The target is Immunity protein 51 from Chryseolinea, or possibly one domain of it. Its binding site spans several strands and their neighboring loops, mixing aromatic and charged side chains. The binder is a nanobody.

Target sequence: MSLLSSTRYKFSFRPAYGSDKMLIEFITGAEREEFLPDFLDALKSFNPKLESTLDLWMNDEIQVNVNSDLGNFSLSKDIWGFAFAWADENQQCVKKISDLLAHDHRFEAVDHLDKV

Starting nanobody: QVQLVESGGGLVQAGGSLRLSCAASGFTFLPEYDRWYRQAPGKEREWVAAISTDGDRIYYADSVKGRFTISRDNAKNTVYLQMNSLKPEDTAVYYCNVNTITPDEGRQDYWGQGTQVTVSA

All structures are computed, and each mutation's effect is inferred from the modelled interface rather than measured. Numbering runs sequentially along each chain, not by an antibody scheme. Each round mutates the baseline, the best nanobody so far.

What happens in round 1, with tyrosine in place of Leu30, glycine in place of Ser52 and aspartate in place of Tyr59?

Prediction: The set is harmful. Tyr30 in CDR1 adds contact with the target's Gly18, but both CDR2 mutations give up packing against its Phe82, and Asp59 loses a hydrogen bond to its Trp80 backbone. The starting design remains the baseline.

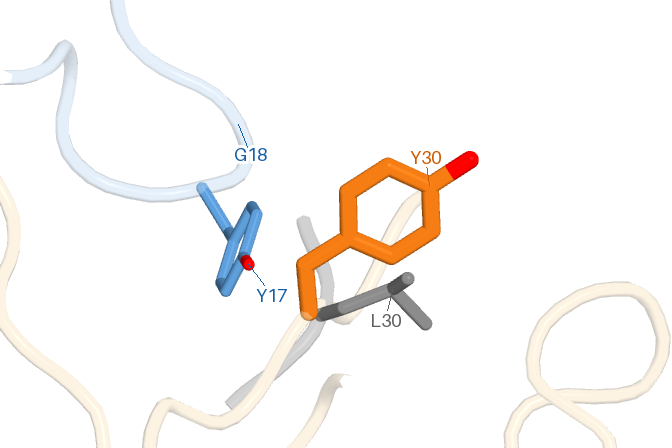
Tyrosine (orange) in place of Leu30 (gray), beside the target's Tyr17 and Gly18 (blue). Dashes in these pictures mark polar contacts in a single prediction; the text goes by what most predictions agree on, which may be fewer bonds.

Round 2 puts phenylalanine in place of Thr53, isoleucine in place of Arg57 and valine in place of Tyr59. How does CDR2 respond?

Prediction: This is very harmful. Ile57 keeps nonpolar contacts but cannot reproduce arginine's salt bridge to the target's Glu25 or its backbone hydrogen bonds. The short Val59 only grazes the target's Trp80 and Phe82.

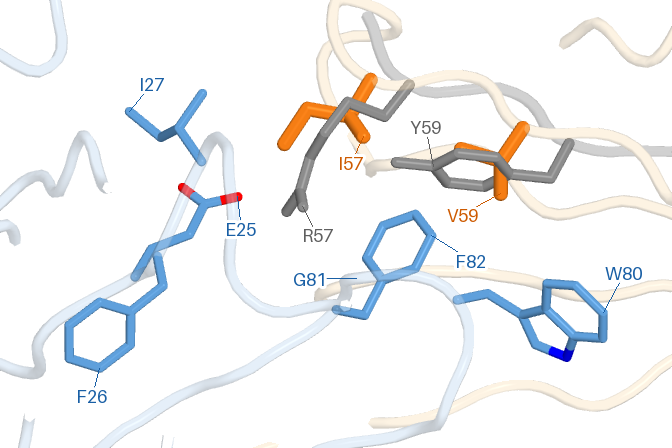
Isoleucine in place of Arg57 and valine in place of Tyr59, near the target's Glu25, Trp80 and Phe82.

What about round 3, with tyrosine in place of Glu32, isoleucine in place of Thr53 and tyrosine in place of Asn99?

Prediction: Great harm follows, and no reliable complex emerges. Glu32 in CDR1 normally pairs with the target's Arg14 and hydrogen-bonds to its Tyr17 backbone, so losing that charge is one plausible cause.

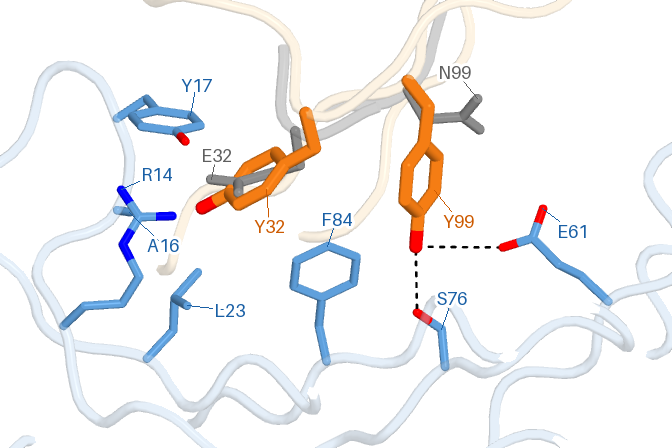
Tyrosines in place of Glu32 and Asn99, with the target's Arg14, Tyr17 and Glu61.

Round 4 tries histidine in place of Asn97, arginine in place of Asn99 and tyrosine in place of Arg107. What do these CDR3 mutations do?

Prediction: Together they are harmful. Arg99 takes over the salt bridge to the target's Glu61, while Tyr107 loses arginine's contact with its Trp86. Relocating the charge apparently does not compensate.

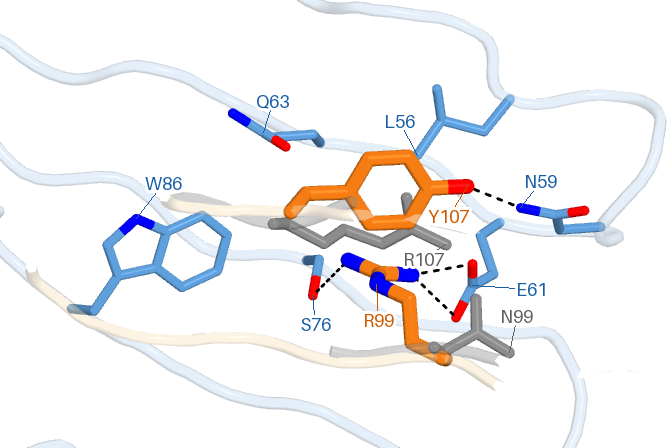
Tyrosine in place of Arg107 and arginine in place of Asn99, near the target's Glu61 and Trp86.

How does round 5 fare, with isoleucine in place of Leu30, aspartate in place of Tyr59 and glutamate in place of Asp109?

Prediction: It is severely harmful, leaving the binder's position uncertain. As in round 1, aspartate removes a ring that lies against the target's Trp80 and Phe82, though its share of the damage is unknown.

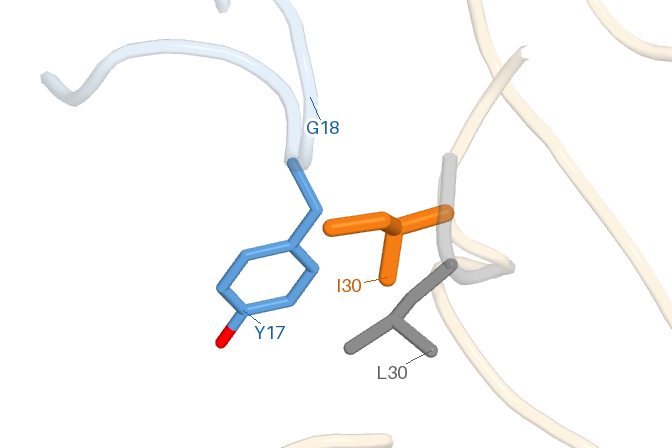
Isoleucine in place of Leu30, beside the target's Tyr17 and Gly18.

In round 6, what comes of glutamate in place of Pro31, arginine in place of Asn99 and asparagine in place of Asp109?

Prediction: The combination is very harmful. Arg99 gains a salt bridge to the target's Glu61, and Asn109 keeps the hydrogen bond to its Asn59. Only minor packing disappears, so the contacts leave the drop unexplained.

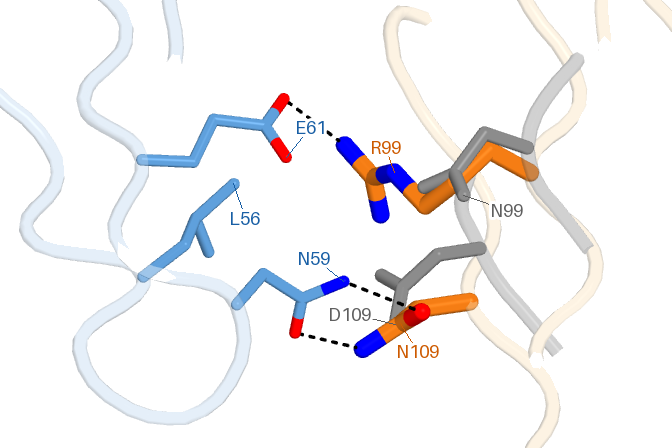
Arginine in place of Asn99 and asparagine in place of Asp109, near the target's Asn59 and Glu61.

Round 7 has isoleucine in place of Ser52, leucine in place of Asp54 and leucine in place of Arg57. What does a more hydrophobic CDR2 do?

Prediction: It does great harm. Leu54 gains packing against the target's Tyr17, but Leu57 keeps only the contact with its Phe82. Losing arginine's polar bonds may outweigh the gain.

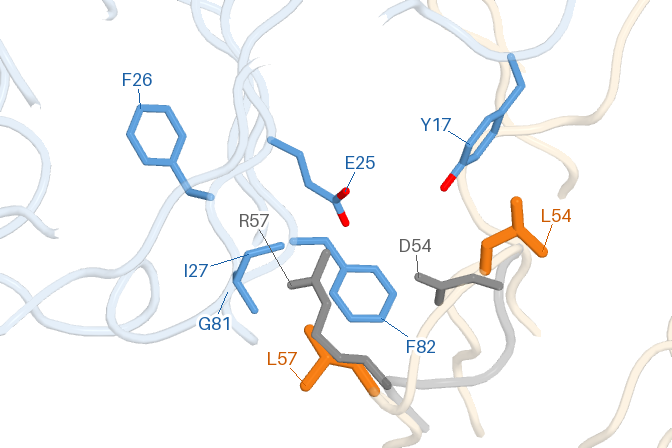
Leucines in place of Arg57 and Asp54, with the target's Tyr17, Glu25 and Phe82.

What follows in round 8 from serine in place of Tyr33, valine in place of Ile51 and tyrosine in place of Ile101?

Prediction: The result is harmful. Ser33 in CDR1 no longer reaches the target's Glu61 or Phe84. Tyr101 in CDR3 keeps the target's Trp86 but leaves its Leu23 and Phe84, suggesting a poorer fit to this hydrophobic patch.

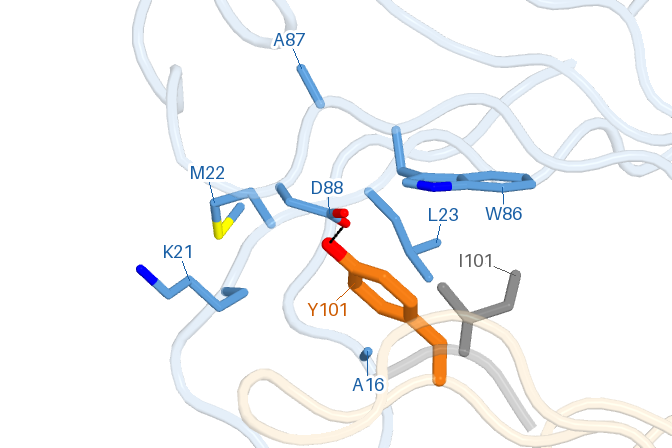
Tyrosine in place of Ile101, near the target's Leu23 and Trp86.

Round 9 brings tryptophan in place of Leu30, leucine in place of Tyr59 and glutamine in place of Asn99. What is the effect?

Prediction: These mutations are harmful. Leu59 still lies against the target's Trp80 and Phe82 but lacks the hydroxyl for a backbone hydrogen bond. Trp30 reaches the target's Gly18 while the neighboring binder residue, Phe29, loses it.

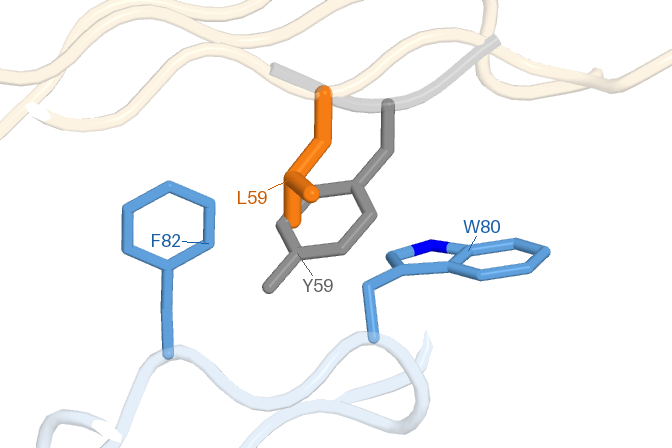
Leucine in place of Tyr59, beside the target's Trp80 and Phe82.

And round 10, with phenylalanine in place of Leu30, isoleucine in place of Arg57 and phenylalanine in place of Tyr59?

Prediction: The harm is large, and the binder finds no dependable placement. Both CDR2 mutations remove groups that hydrogen-bond to the target's backbone, a possible cause. The starting design is still the baseline.

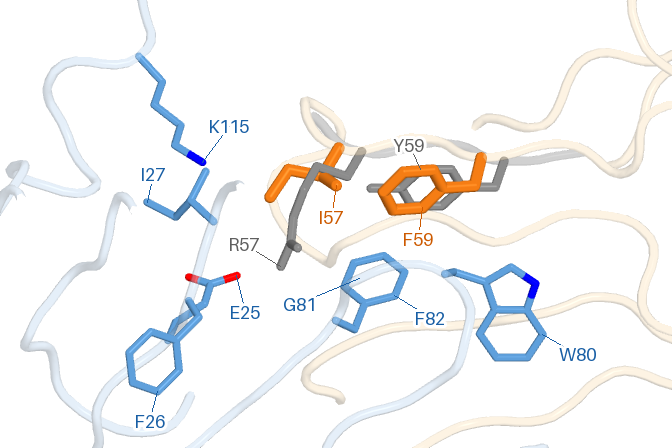
Isoleucine in place of Arg57 and phenylalanine in place of Tyr59, near the target's Glu25, Trp80 and Phe82.

What does round 11 yield, with leucine in place of Asn99, asparagine in place of Thr102 and phenylalanine in place of Pro103?

Prediction: This CDR3 set is very helpful, and all three mutations enter the baseline. Where proline met only the target's Lys21, Phe103 also packs against its Ala16, Met22, Leu23 and Trp86. Leu99 settles onto the target's Phe84, while Asn102 makes no lasting contact. The binder shifts, and its Tyr33 trades a hydrogen bond with the target's Glu61 for one with Glu25. Better burial of hydrophobic surface is the likely reason, though no mutation is tested alone.

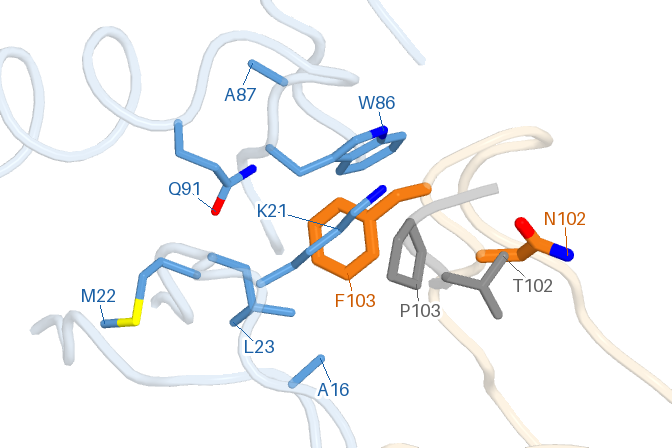
Phenylalanine in place of Pro103 and asparagine in place of Thr102, near the target's Lys21, Leu23 and Trp86.

Round 12 tests isoleucine in place of Leu30, tyrosine in place of Glu32 and glutamine in place of Asp109. How does it go?

Prediction: It is severely harmful, with no trustworthy complex. As in round 3, Tyr32 removes the charge that pairs with the target's Arg14, although Ile30 also appeared in an earlier collapse.

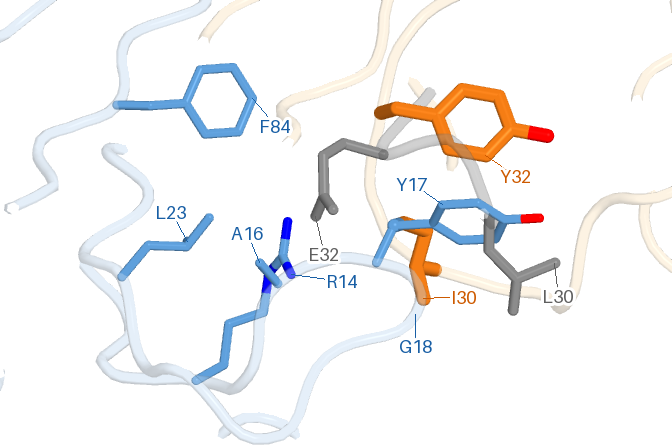
Tyrosine in place of Glu32 and isoleucine in place of Leu30, near the target's Arg14 and Tyr17.

What about round 13, with leucine in place of Ala50, leucine in place of Thr53 and lysine in place of Phe103?

Prediction: Great harm results. The leucines keep their positions' contacts, but Lys103 retains only the target's Lys21. A charged chain probably substitutes poorly for a ring beside the target's Leu23 and Trp86.

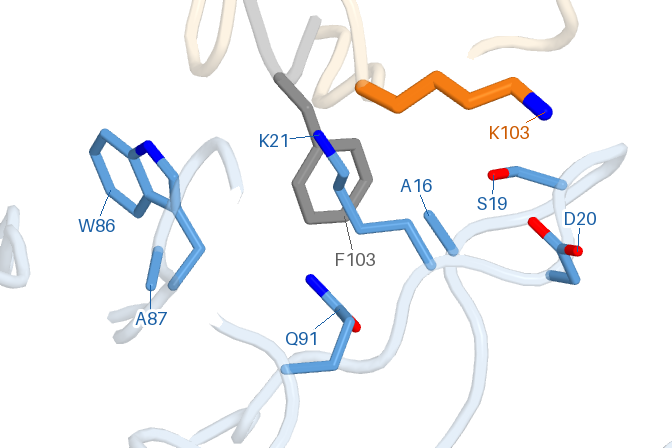
Lysine in place of Phe103, with the target's Ala16, Lys21 and Trp86.

In round 14, what do proline in place of Leu30, glycine in place of Asp56 and serine in place of Asp109 do?

Prediction: They are harmless but bring no gain, so the baseline stays. Pro30 keeps contact with the target's Tyr17 and Gly18. Gly56 loses a salt bridge to its Lys115, while Ser109 removes a negative charge near its Glu61; these effects may cancel.

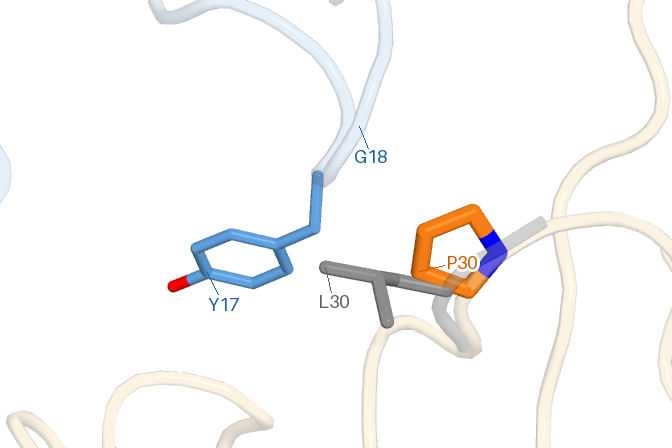
Proline in place of Leu30, beside the target's Tyr17 and Gly18.

Round 15 uses asparagine in place of Thr53, phenylalanine in place of Ile101 and glycine in place of Arg107. What results?

Prediction: The set is very harmful. Gly107 gives up salt bridges to the target's Glu61 and Asp78 and a hydrogen bond to its Ser76. Phe101 adds contact with the target's Ala16, but the binder's Glu32 and Tyr33 lose its Phe84. Glycine's flexibility or the bulkier ring could be responsible.

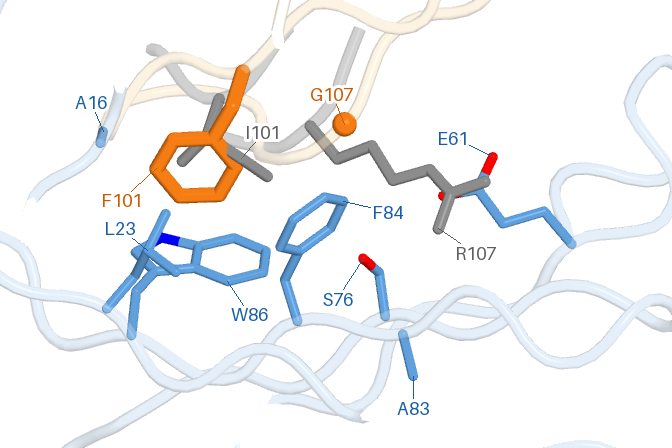
Glycine in place of Arg107 and phenylalanine in place of Ile101, near the target's Glu61, Phe84 and Trp86.

How does round 16 fare, with serine in place of Leu30, tyrosine in place of Asp54 and threonine in place of Ile101?

Prediction: It is harmless, and the baseline is unchanged. Ser30 and Tyr54 both still meet the target's Tyr17. Thr101, branched like isoleucine, loses the target's Leu23 but keeps its Phe84 and Trp86, which may suffice.

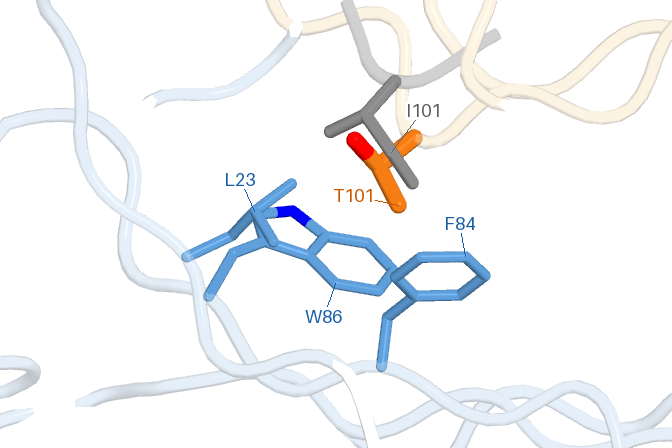
Threonine in place of Ile101, beside the target's Leu23, Phe84 and Trp86.

What happens in round 17, with valine in place of Thr100, serine in place of Asp104 and serine in place of Asp109?

Prediction: The trio is helpful and joins the baseline. Ser109 keeps contact with the target's Asn59 without placing a like charge beside its Glu61. Ser104 brushes the target's Asp88, and Val100 has no stable contact. Shedding two negative charges near acidic surface may explain the gain, though Ser109 was also in the neutral round 14.

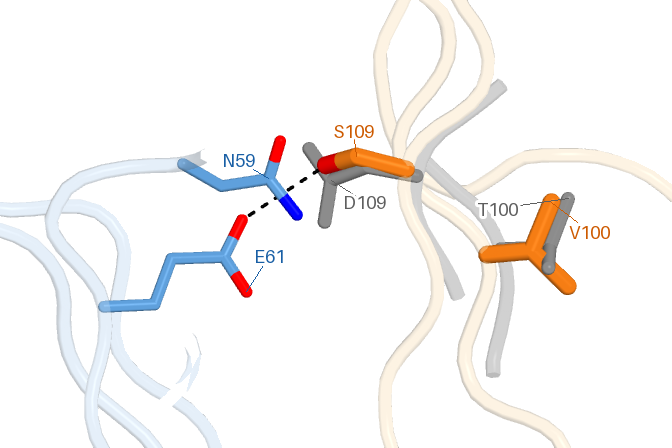
Serine in place of Asp109 and valine in place of Thr100, with the target's Asn59 and Glu61.

Round 18 places valine in place of Thr53, leucine in place of Asp54 and serine in place of Arg107. What changes?

Prediction: The mutations are harmless, and the baseline stands. Val53 and Leu54 stay against the target's Tyr17. Ser107 loses both salt bridges but hydrogen-bonds to the target's Glu61, so lost charge alone probably does not explain round 15.

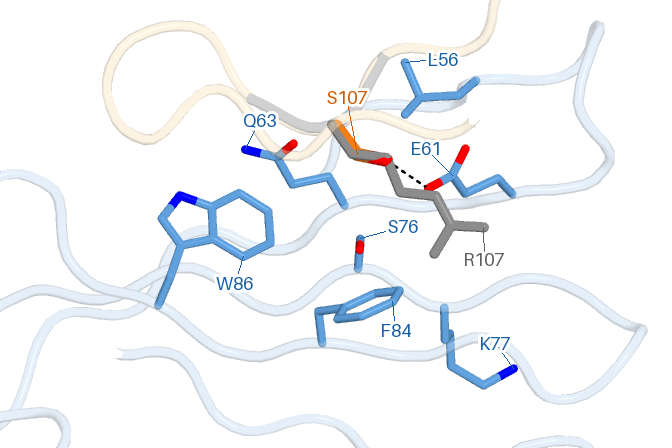
Serine in place of Arg107, near the target's Glu61, Gln63 and Ser76.

What comes of round 19, with histidine in place of Leu30, aspartate in place of Glu32 and tyrosine in place of Ile101?

Prediction: The effect is very harmful. The shorter Asp32 keeps the salt bridge to the target's Arg14 but loses the hydrogen bond to its Tyr17 backbone. His30 only skims that tyrosine, and Tyr101 again leaves the target's Phe84.

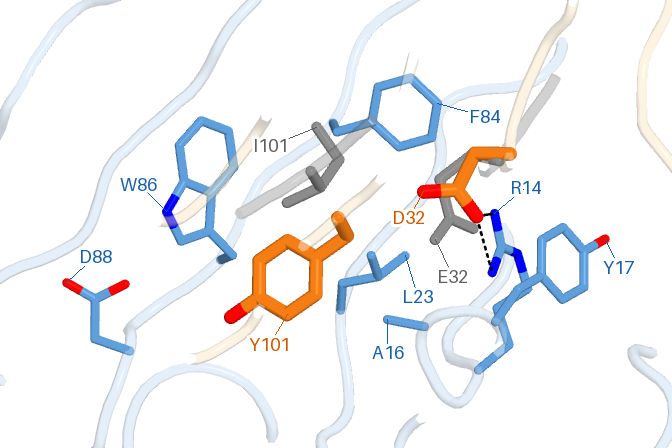
Aspartate in place of Glu32 and tyrosine in place of Ile101, near the target's Arg14, Tyr17 and Phe84.

The best design overall is the round 17 baseline, predicted to be far better than the start, with a confidently modelled interface. It carries Leu99, Val100, Asn102, Phe103, Ser104 and Ser109, all in CDR3.

Final nanobody: QVQLVESGGGLVQAGGSLRLSCAASGFTFLPEYDRWYRQAPGKEREWVAAISTDGDRIYYADSVKGRFTISRDNAKNTVYLQMNSLKPEDTAVYYCNVLVINFSEGRQSYWGQGTQVTVSA

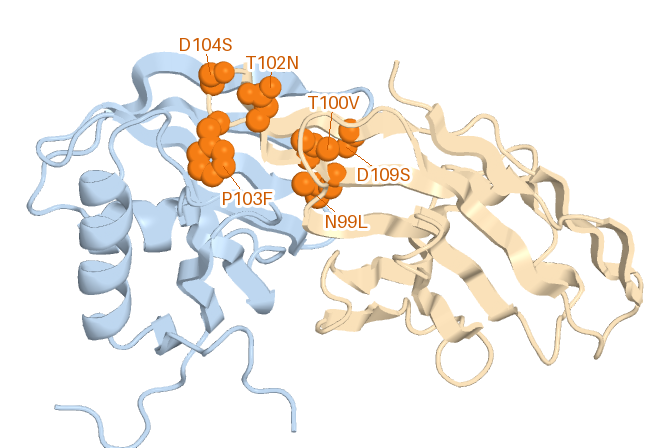
The final complex, with the target pale blue, the binder pale orange and the mutated side chains as orange spheres.

What does this target want from a binder? Because mutations come in groups, individual preferences are inferences. The predictions favor hydrophobic CDR3 side chains over the target's Leu23, Phe84 and Trp86: leucine at binder position 99, a compact branched residue at 101 and phenylalanine at 103. They favor keeping the binder's Glu32 against the target's Arg14 and Tyr17, and its Tyr33 against the target's Phe82 and Phe84. Near the target's acidic residues, they lean toward neutral serines at binder positions 104 and 109, and arginine or serine at 107.

The predictions disfavor rings at binder position 101, arginine at 99, lysine at 103 and glycine at 107. Every replacement of the binder's Arg57 or Tyr59 also comes with harm, although these are tested only before the binder shifts.